The target is a cyanovirin-N domain-containing protein from an unclassified Pseudogymnoascus.

Target sequence: MHFTGTALSLLLALPLPLANPCASGEIGIGYTVFTSIGTGPGGPGPTHVDSTIFADNCDTLDNAADRSNFCTASWSDGYGASCYENDALSVLVPGQLYFPCYKPSGNGLCGNFLFGHAQVFFCCQKLG

Starting minibinder sequence: MELVEEQPNVMVFRDGDLLVYLMLHKGKRFLLVIREDPGGMLTPKALYKVPDEWDDEDIERKMYELIREVRAQ

All structures and binding effects described here come from computation, and none has been measured.

## Trial 1: Position 21

The substitution p.Tyr21Glu is predicted to impair binding severely. In the starting design, Tyr21 on the binder's third strand rests against the target's Leu97 and Leu127. With glutamate there, no reliable complex emerges, probably because a short, charged side chain cannot replace an aromatic ring between two leucines. The starting design remains the running best.

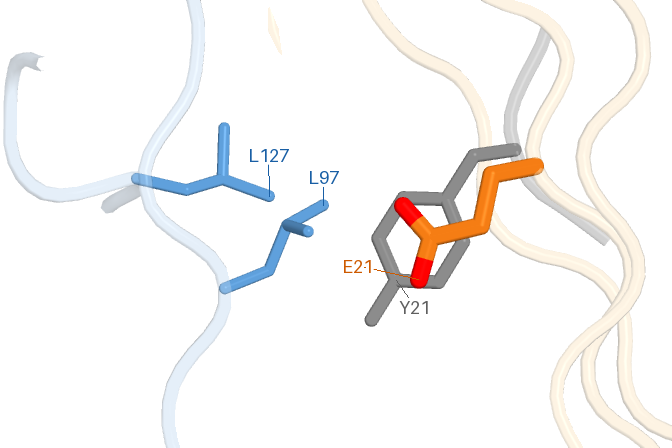
Close-up of p.Tyr21Glu beside target Leu97 and Leu127, with the old side chain gray, the new one orange and target residues blue. The close-ups each come from a single predicted structure, whose polar contacts are dashed; a bond that most other predictions lack is treated as absent in the text.

## Trial 2: Position 9

With p.Asn9Leu, the modelled interaction gets weaker. Asn9, in a binder loop, grazes the target's Phe99 and Pro100, while leucine grazes only Phe99. The added hydrophobicity brings no new packing, although such faint contacts do not fully explain the loss.

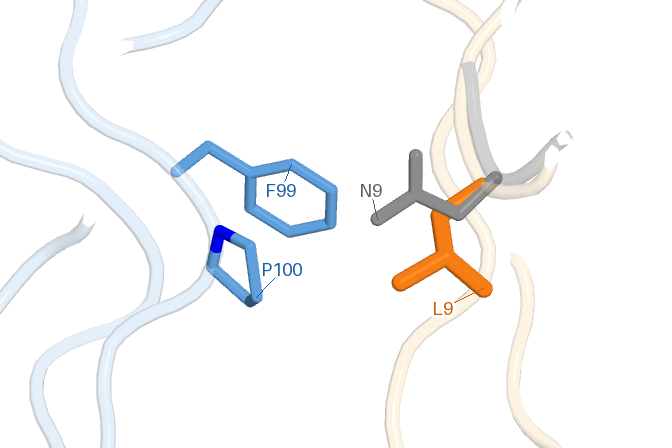
The p.Asn9Leu substitution beside target Phe99 and Pro100.

## Trial 3: Positions 5, 25 and 42

The combination p.Glu5Tyr + p.His25Leu + p.Leu42Tyr comes out far behind in the prediction. In the running best, Glu5 only brushes the target's Gly128, His25 lies against target Leu89 and Phe99, and Leu42 covers target Leu92, Gly95 and Gln96. The variant has no dependable placement, so blame cannot be assigned, but two established contact residues change at once.

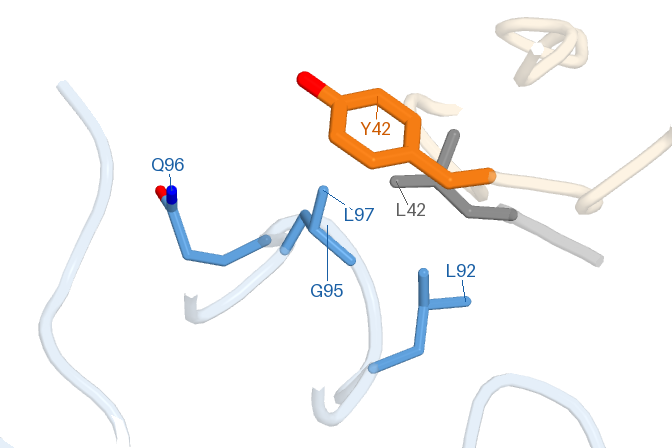
The p.Leu42Tyr substitution with target Leu92, Gly95, Gln96 and Leu97.

## Trial 4: Positions 24, 30 and 32

A variant carrying p.Leu24Gln + p.Phe30Met + p.Leu32Met is predicted to bind much worse. Leu24 hardly reaches the target's Phe99, but on the binder's fourth strand Phe30 meets target Tyr84 and Leu89, and Leu32 meets target Leu97. The variant's position on the target is uncertain. Two flexible methionines may preserve the hydrophobicity without preserving the shape.

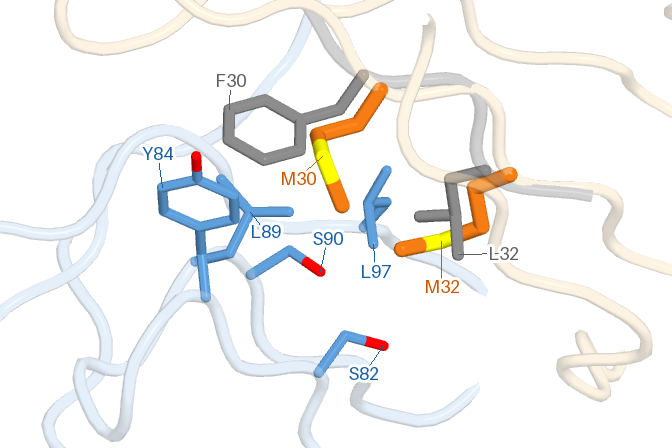
The substitutions p.Phe30Met + p.Leu32Met near target Tyr84, Leu89 and Leu97.

## Trial 5: Positions 5, 11 and 55

The combination p.Glu5Tyr + p.Met11Glu + p.Asp55Ser comes out ahead in the prediction and becomes the running best. Where Glu5 on the first strand only brushed the target's Gly128, tyrosine packs against target Leu127 and Gly128 and hydrogen-bonds to the Gly128 backbone. Binder positions 11 and 55 make no lasting target contact before or after. Tyr5 is thus the likeliest contributor, though it is not tested alone.

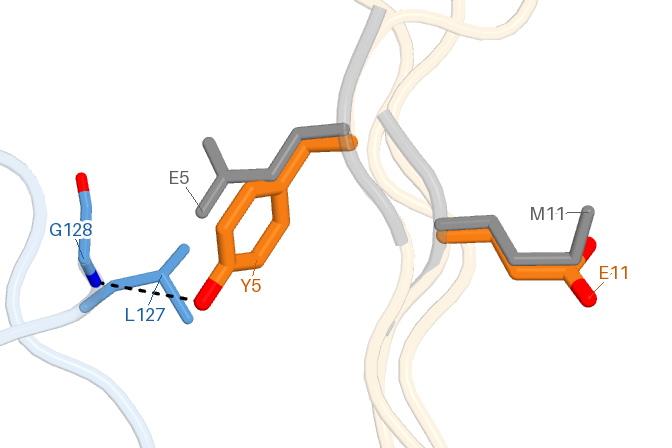
The substitutions p.Glu5Tyr + p.Met11Glu, shown with target Leu127 and Gly128.

## Trial 6: Positions 42, 44 and 47

Together, p.Leu42Val + p.Pro44Ala + p.Leu47Pro are predicted to impair binding. All lie on the binder's fifth strand. Val42 keeps only a glancing contact with the target's Leu92, and Ala44 loses proline's contact with that residue. Pro47 retains target Leu89 and adds Ser82, while binder Met41 shifts from target Gly78 to Leu92 and Gly95. These gains apparently cannot offset the smaller side chains, so the running best stands.

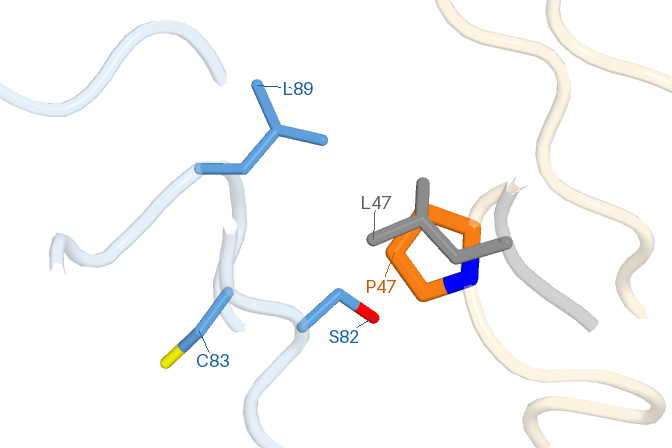
The p.Leu47Pro substitution with target Ser82, Cys83 and Leu89.

## Trial 7: Positions 30, 32 and 49

The modelled interaction weakens with p.Phe30His + p.Leu32Glu + p.Lys49Glu. His30 keeps the target's Tyr84 and Leu89 as partners. Glu32 trades packing on target Leu97 for hydrogen bonds to Ser82 and Ser90, and Glu49 adds a hydrogen bond to its existing contact with Tyr84. Binder Lys26 also forms a salt bridge with target Asp87. The new polar bonds may not repay the cost of stripping water from charged groups.

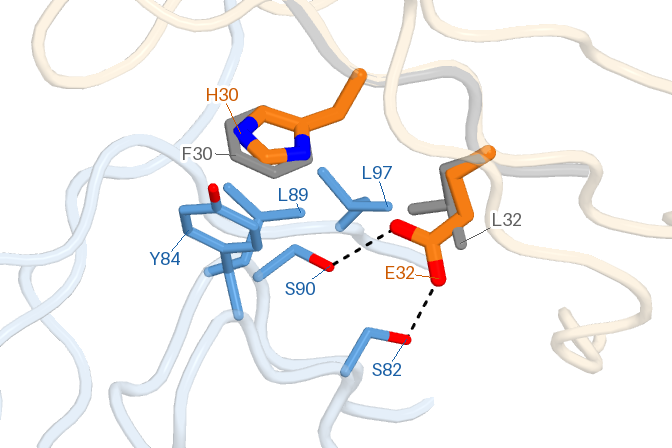
The substitutions p.Phe30His + p.Leu32Glu among target Ser82, Tyr84, Leu89, Ser90 and Leu97.

## Trial 8: Positions 5, 10 and 23

For p.Tyr5Ile + p.Val10Asp + p.Met23Trp, predicted binding is far worse, and no trustworthy bound structure results. Isoleucine lacks the ring and hydroxyl of Tyr5, which engages the target's Leu127 and Gly128. Aspartate puts a charge where Val10 touches target Phe99 and Leu127. Tryptophan may crowd the space Met23 fills against target Leu89 and Phe99. Any of these could be responsible.

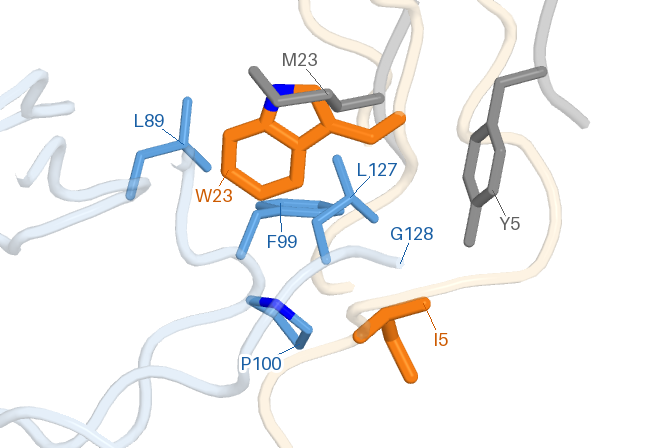
The substitutions p.Tyr5Ile + p.Met23Trp, overlaid on the earlier pose near target Leu89, Phe99, Leu127 and Gly128.

## Trial 9: Position 30

On its own, p.Phe30Leu is predicted to improve binding, and it joins the running best. Leucine reaches the same target residues as phenylalanine, Tyr84 and Leu89. Binder Lys26 gains a salt bridge to target Asp87, while binder His25, Lys28 and Leu32 lose touch with target Phe99, Tyr84 and Leu97, respectively. This mixed exchange does not clearly explain the gain.

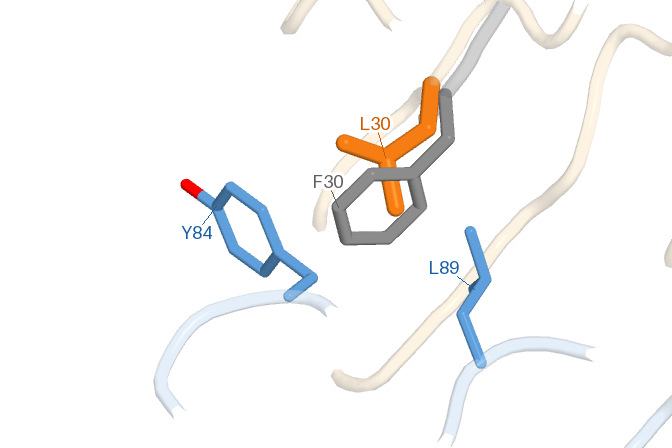
The p.Phe30Leu substitution beside target Tyr84 and Leu89.

## Trial 10: Positions 30, 44 and 49

The set p.Leu30Val + p.Pro44Asn + p.Lys49Phe falls far behind in the prediction. Val30 keeps the target's Leu89 but loses Tyr84, which binder Phe49 still touches and binder Lys28 regains. Asn44 replaces proline's packing on target Leu92 with faint contacts to Gly80, Ala81, Ser82 and Leu92. Valine may be too short, and asparagine too polar, to fill these spaces well.

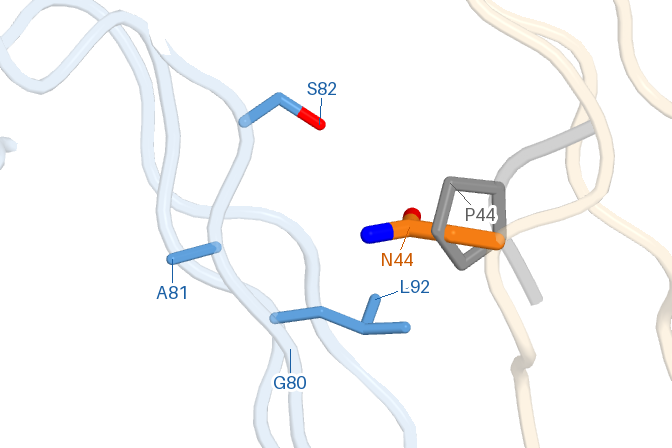
The p.Pro44Asn substitution with target Gly80, Ala81, Ser82 and Leu92.

## Trial 11: Positions 9, 21 and 42

With p.Asn9Val + p.Tyr21Leu + p.Leu42Tyr, the modelled interaction gets much weaker and the binder cannot be placed with confidence. In the running best, Asn9 rests on the target's Phe99, Tyr21 on Leu97 and Leu127, and Leu42 on Leu92, Gly95 and Gln96. Both the loss of Tyr21 and the introduction of Tyr42 have accompanied large predicted losses before, so either is a plausible cause.

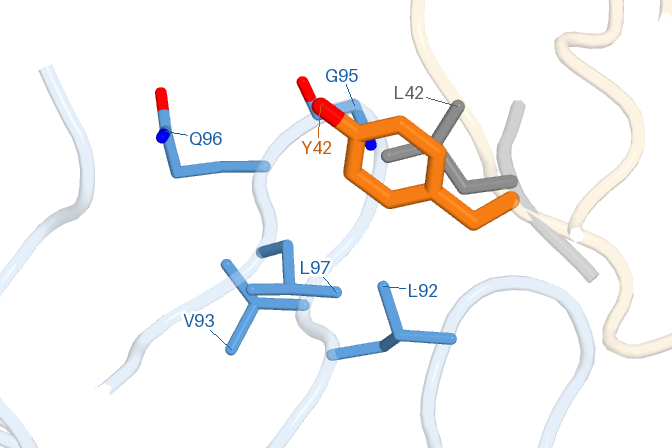
The p.Leu42Tyr substitution, overlaid on the earlier pose with target Leu92, Val93, Gly95, Gln96 and Leu97.

## Trial 12: Positions 9, 24 and 49

The combination p.Asn9Leu + p.Leu24Tyr + p.Lys49Tyr is predicted to impair binding greatly. It alters Asn9 and Leu24, which touch the target's Phe99 firmly and faintly, respectively, and Lys49, which lies against target Tyr84. No credible complex is available to show what happens. Leu9 was already unfavorable alone, and the bulky tyrosines may add to the problem.

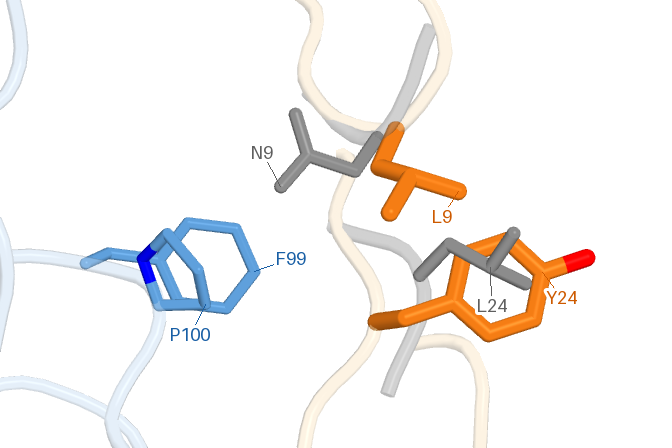
The substitutions p.Asn9Leu + p.Leu24Tyr, overlaid on the earlier pose near target Phe99 and Pro100.

## Trial 13: Positions 30, 44 and 64

A variant with p.Leu30Phe + p.Pro44Met + p.Tyr64Arg is predicted to bind better and becomes the running best. Pro44 touched only the target's Leu92, whereas the longer, flexible methionine spreads across target Gly80, Ala81, Ser82, Val91 and Leu92. The restored Phe30 keeps target Tyr84 and Leu89, and position 64, in the binder's helix, still has no lasting target contact.

Binder Val10, His25 and Lys28 regain target Leu127, Phe99 and Tyr84, respectively, while the Lys26 salt bridge disappears. Met44 offers the most plausible explanation, though its share cannot be separated.

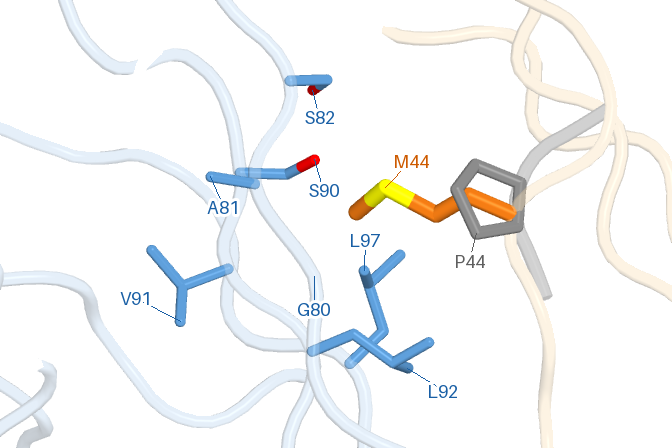
The p.Pro44Met substitution with target Gly80, Ala81, Ser82, Val91 and Leu92.

## Trial 14: Positions 5, 23 and 42

The substitutions p.Tyr5Phe + p.Met23Lys + p.Leu42Arg leave the design far behind in the prediction, without a convincing bound position. Phenylalanine lacks the hydroxyl with which Tyr5 can hydrogen-bond to the target's Gly128. Lys23 brings a charge to where methionine meets target Leu89 and Phe99, and Arg42 brings another to where leucine meets target Leu92, Gly95 and Gln96. Burying these charges is probably costly.

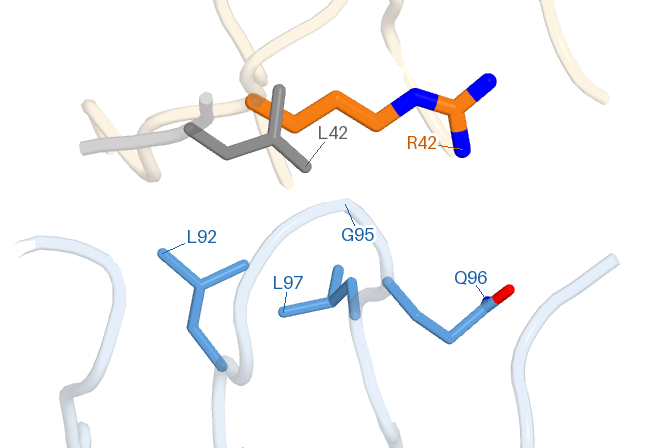
The p.Leu42Arg substitution with target Leu92, Gly95, Gln96 and Leu97.

## Trial 15: Position 28

Predicted binding is essentially unchanged by p.Lys28Arg. Both residues lie against the target's Tyr84 from the binder's fourth strand, suggesting that either long, positively charged side chain serves. The running best keeps lysine.

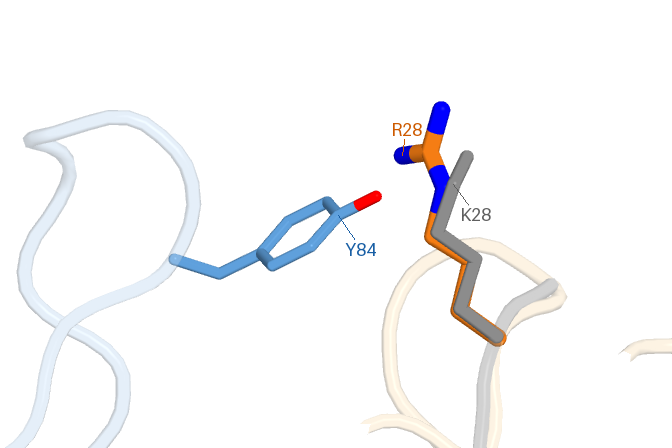
The p.Lys28Arg substitution beside target Tyr84.

## Trial 16: Positions 24, 28 and 42

The set p.Leu24Glu + p.Lys28Ser + p.Leu42Phe is predicted to bind worse. Glu24, like leucine, only skims the target's Phe99. The short Ser28 loses target Tyr84, and Phe42 keeps target Leu92 and Gly95 but loses Gln96. Binder Met41 moves from target Gly78 to Asp77. The lost packing at positions 28 and 42 may account for the decline.

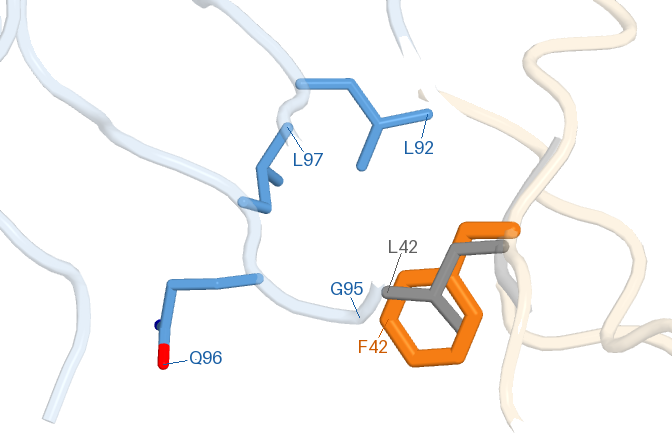
The p.Leu42Phe substitution with target Leu92, Gly95, Gln96 and Leu97.

## Trial 17: Positions 23, 24 and 28

The modelled interaction becomes much weaker with p.Met23Phe + p.Leu24Met + p.Lys28Val. Phe23 keeps the target's Leu89 and Phe99, but Met24 loses leucine's faint contact with Phe99 and Val28 loses target Tyr84. Binder Tyr21 takes up a contact with Phe99 as binder His25 gives one up, and the salt bridge from binder Lys26 to target Asp87 returns. The rigid ring may unsettle its neighbors, but the contacts do not explain so large a loss.

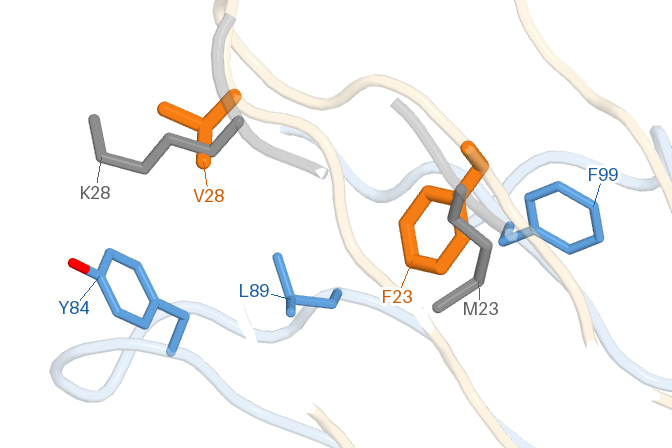
The substitutions p.Met23Phe + p.Lys28Val near target Tyr84, Leu89 and Phe99.

## The resulting design

The best design overall comes from trial 13 and carries p.Glu5Tyr + p.Met11Glu + p.Pro44Met + p.Asp55Ser + p.Tyr64Arg relative to the start. It is predicted to bind far better than the starting design, with a confidently modelled interface.

Final sequence: MELVYEQPNVEVFRDGDLLVYLMLHKGKRFLLVIREDPGGMLTMKALYKVPDEWSDEDIERKMRELIREVRAQ

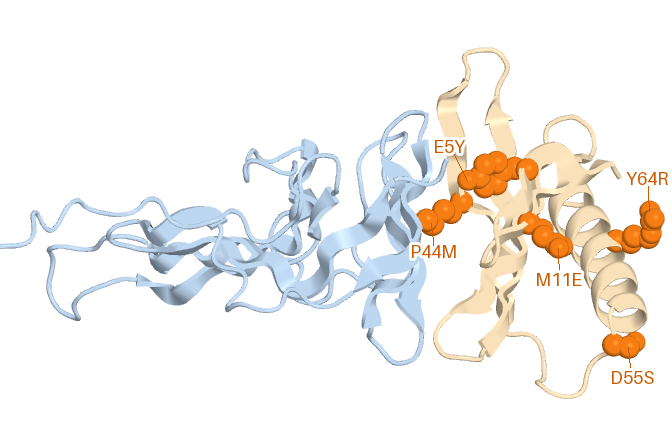
The final complex, with the target pale blue, the binder pale orange and side chains that differ from the start as orange spheres.

## What the predictions favor

The predictions favor a binder sheet that covers the target's exposed leucines and aromatic rings with closely fitting, mostly hydrophobic side chains. Binder Tyr21 meets target Leu97 and Leu127, supported by binder Val10, Leu32 and Ile34. Binder Met23 and His25 cover target Leu89 and Phe99. Position 30 suits phenylalanine or leucine against target Tyr84 and Leu89, with binder Leu47 also on Leu89. Long side chains flank Tyr84: lysine or arginine at binder position 28, and lysine at 49.

Leucine is favored at binder position 42, against target Leu92, Gly95 and Gln96. The clearest added contacts come from binder Tyr5, which packs and hydrogen-bonds at target Leu127 and Gly128, and binder Met44, which extends over the target strand from Gly80 to Ser82 and onto Val91 and Leu92.

The predictions disfavor glutamate at binder position 21 and leucine at 9. On weaker evidence, from combined substitutions, they also disfavor charges at 10, 23, 32 and 42, aromatic rings at 23 and 42, and short side chains such as valine, serine or alanine at 28, 30, 42 and 44. Extra hydrogen bonds or a salt bridge do not reliably compensate for lost packing.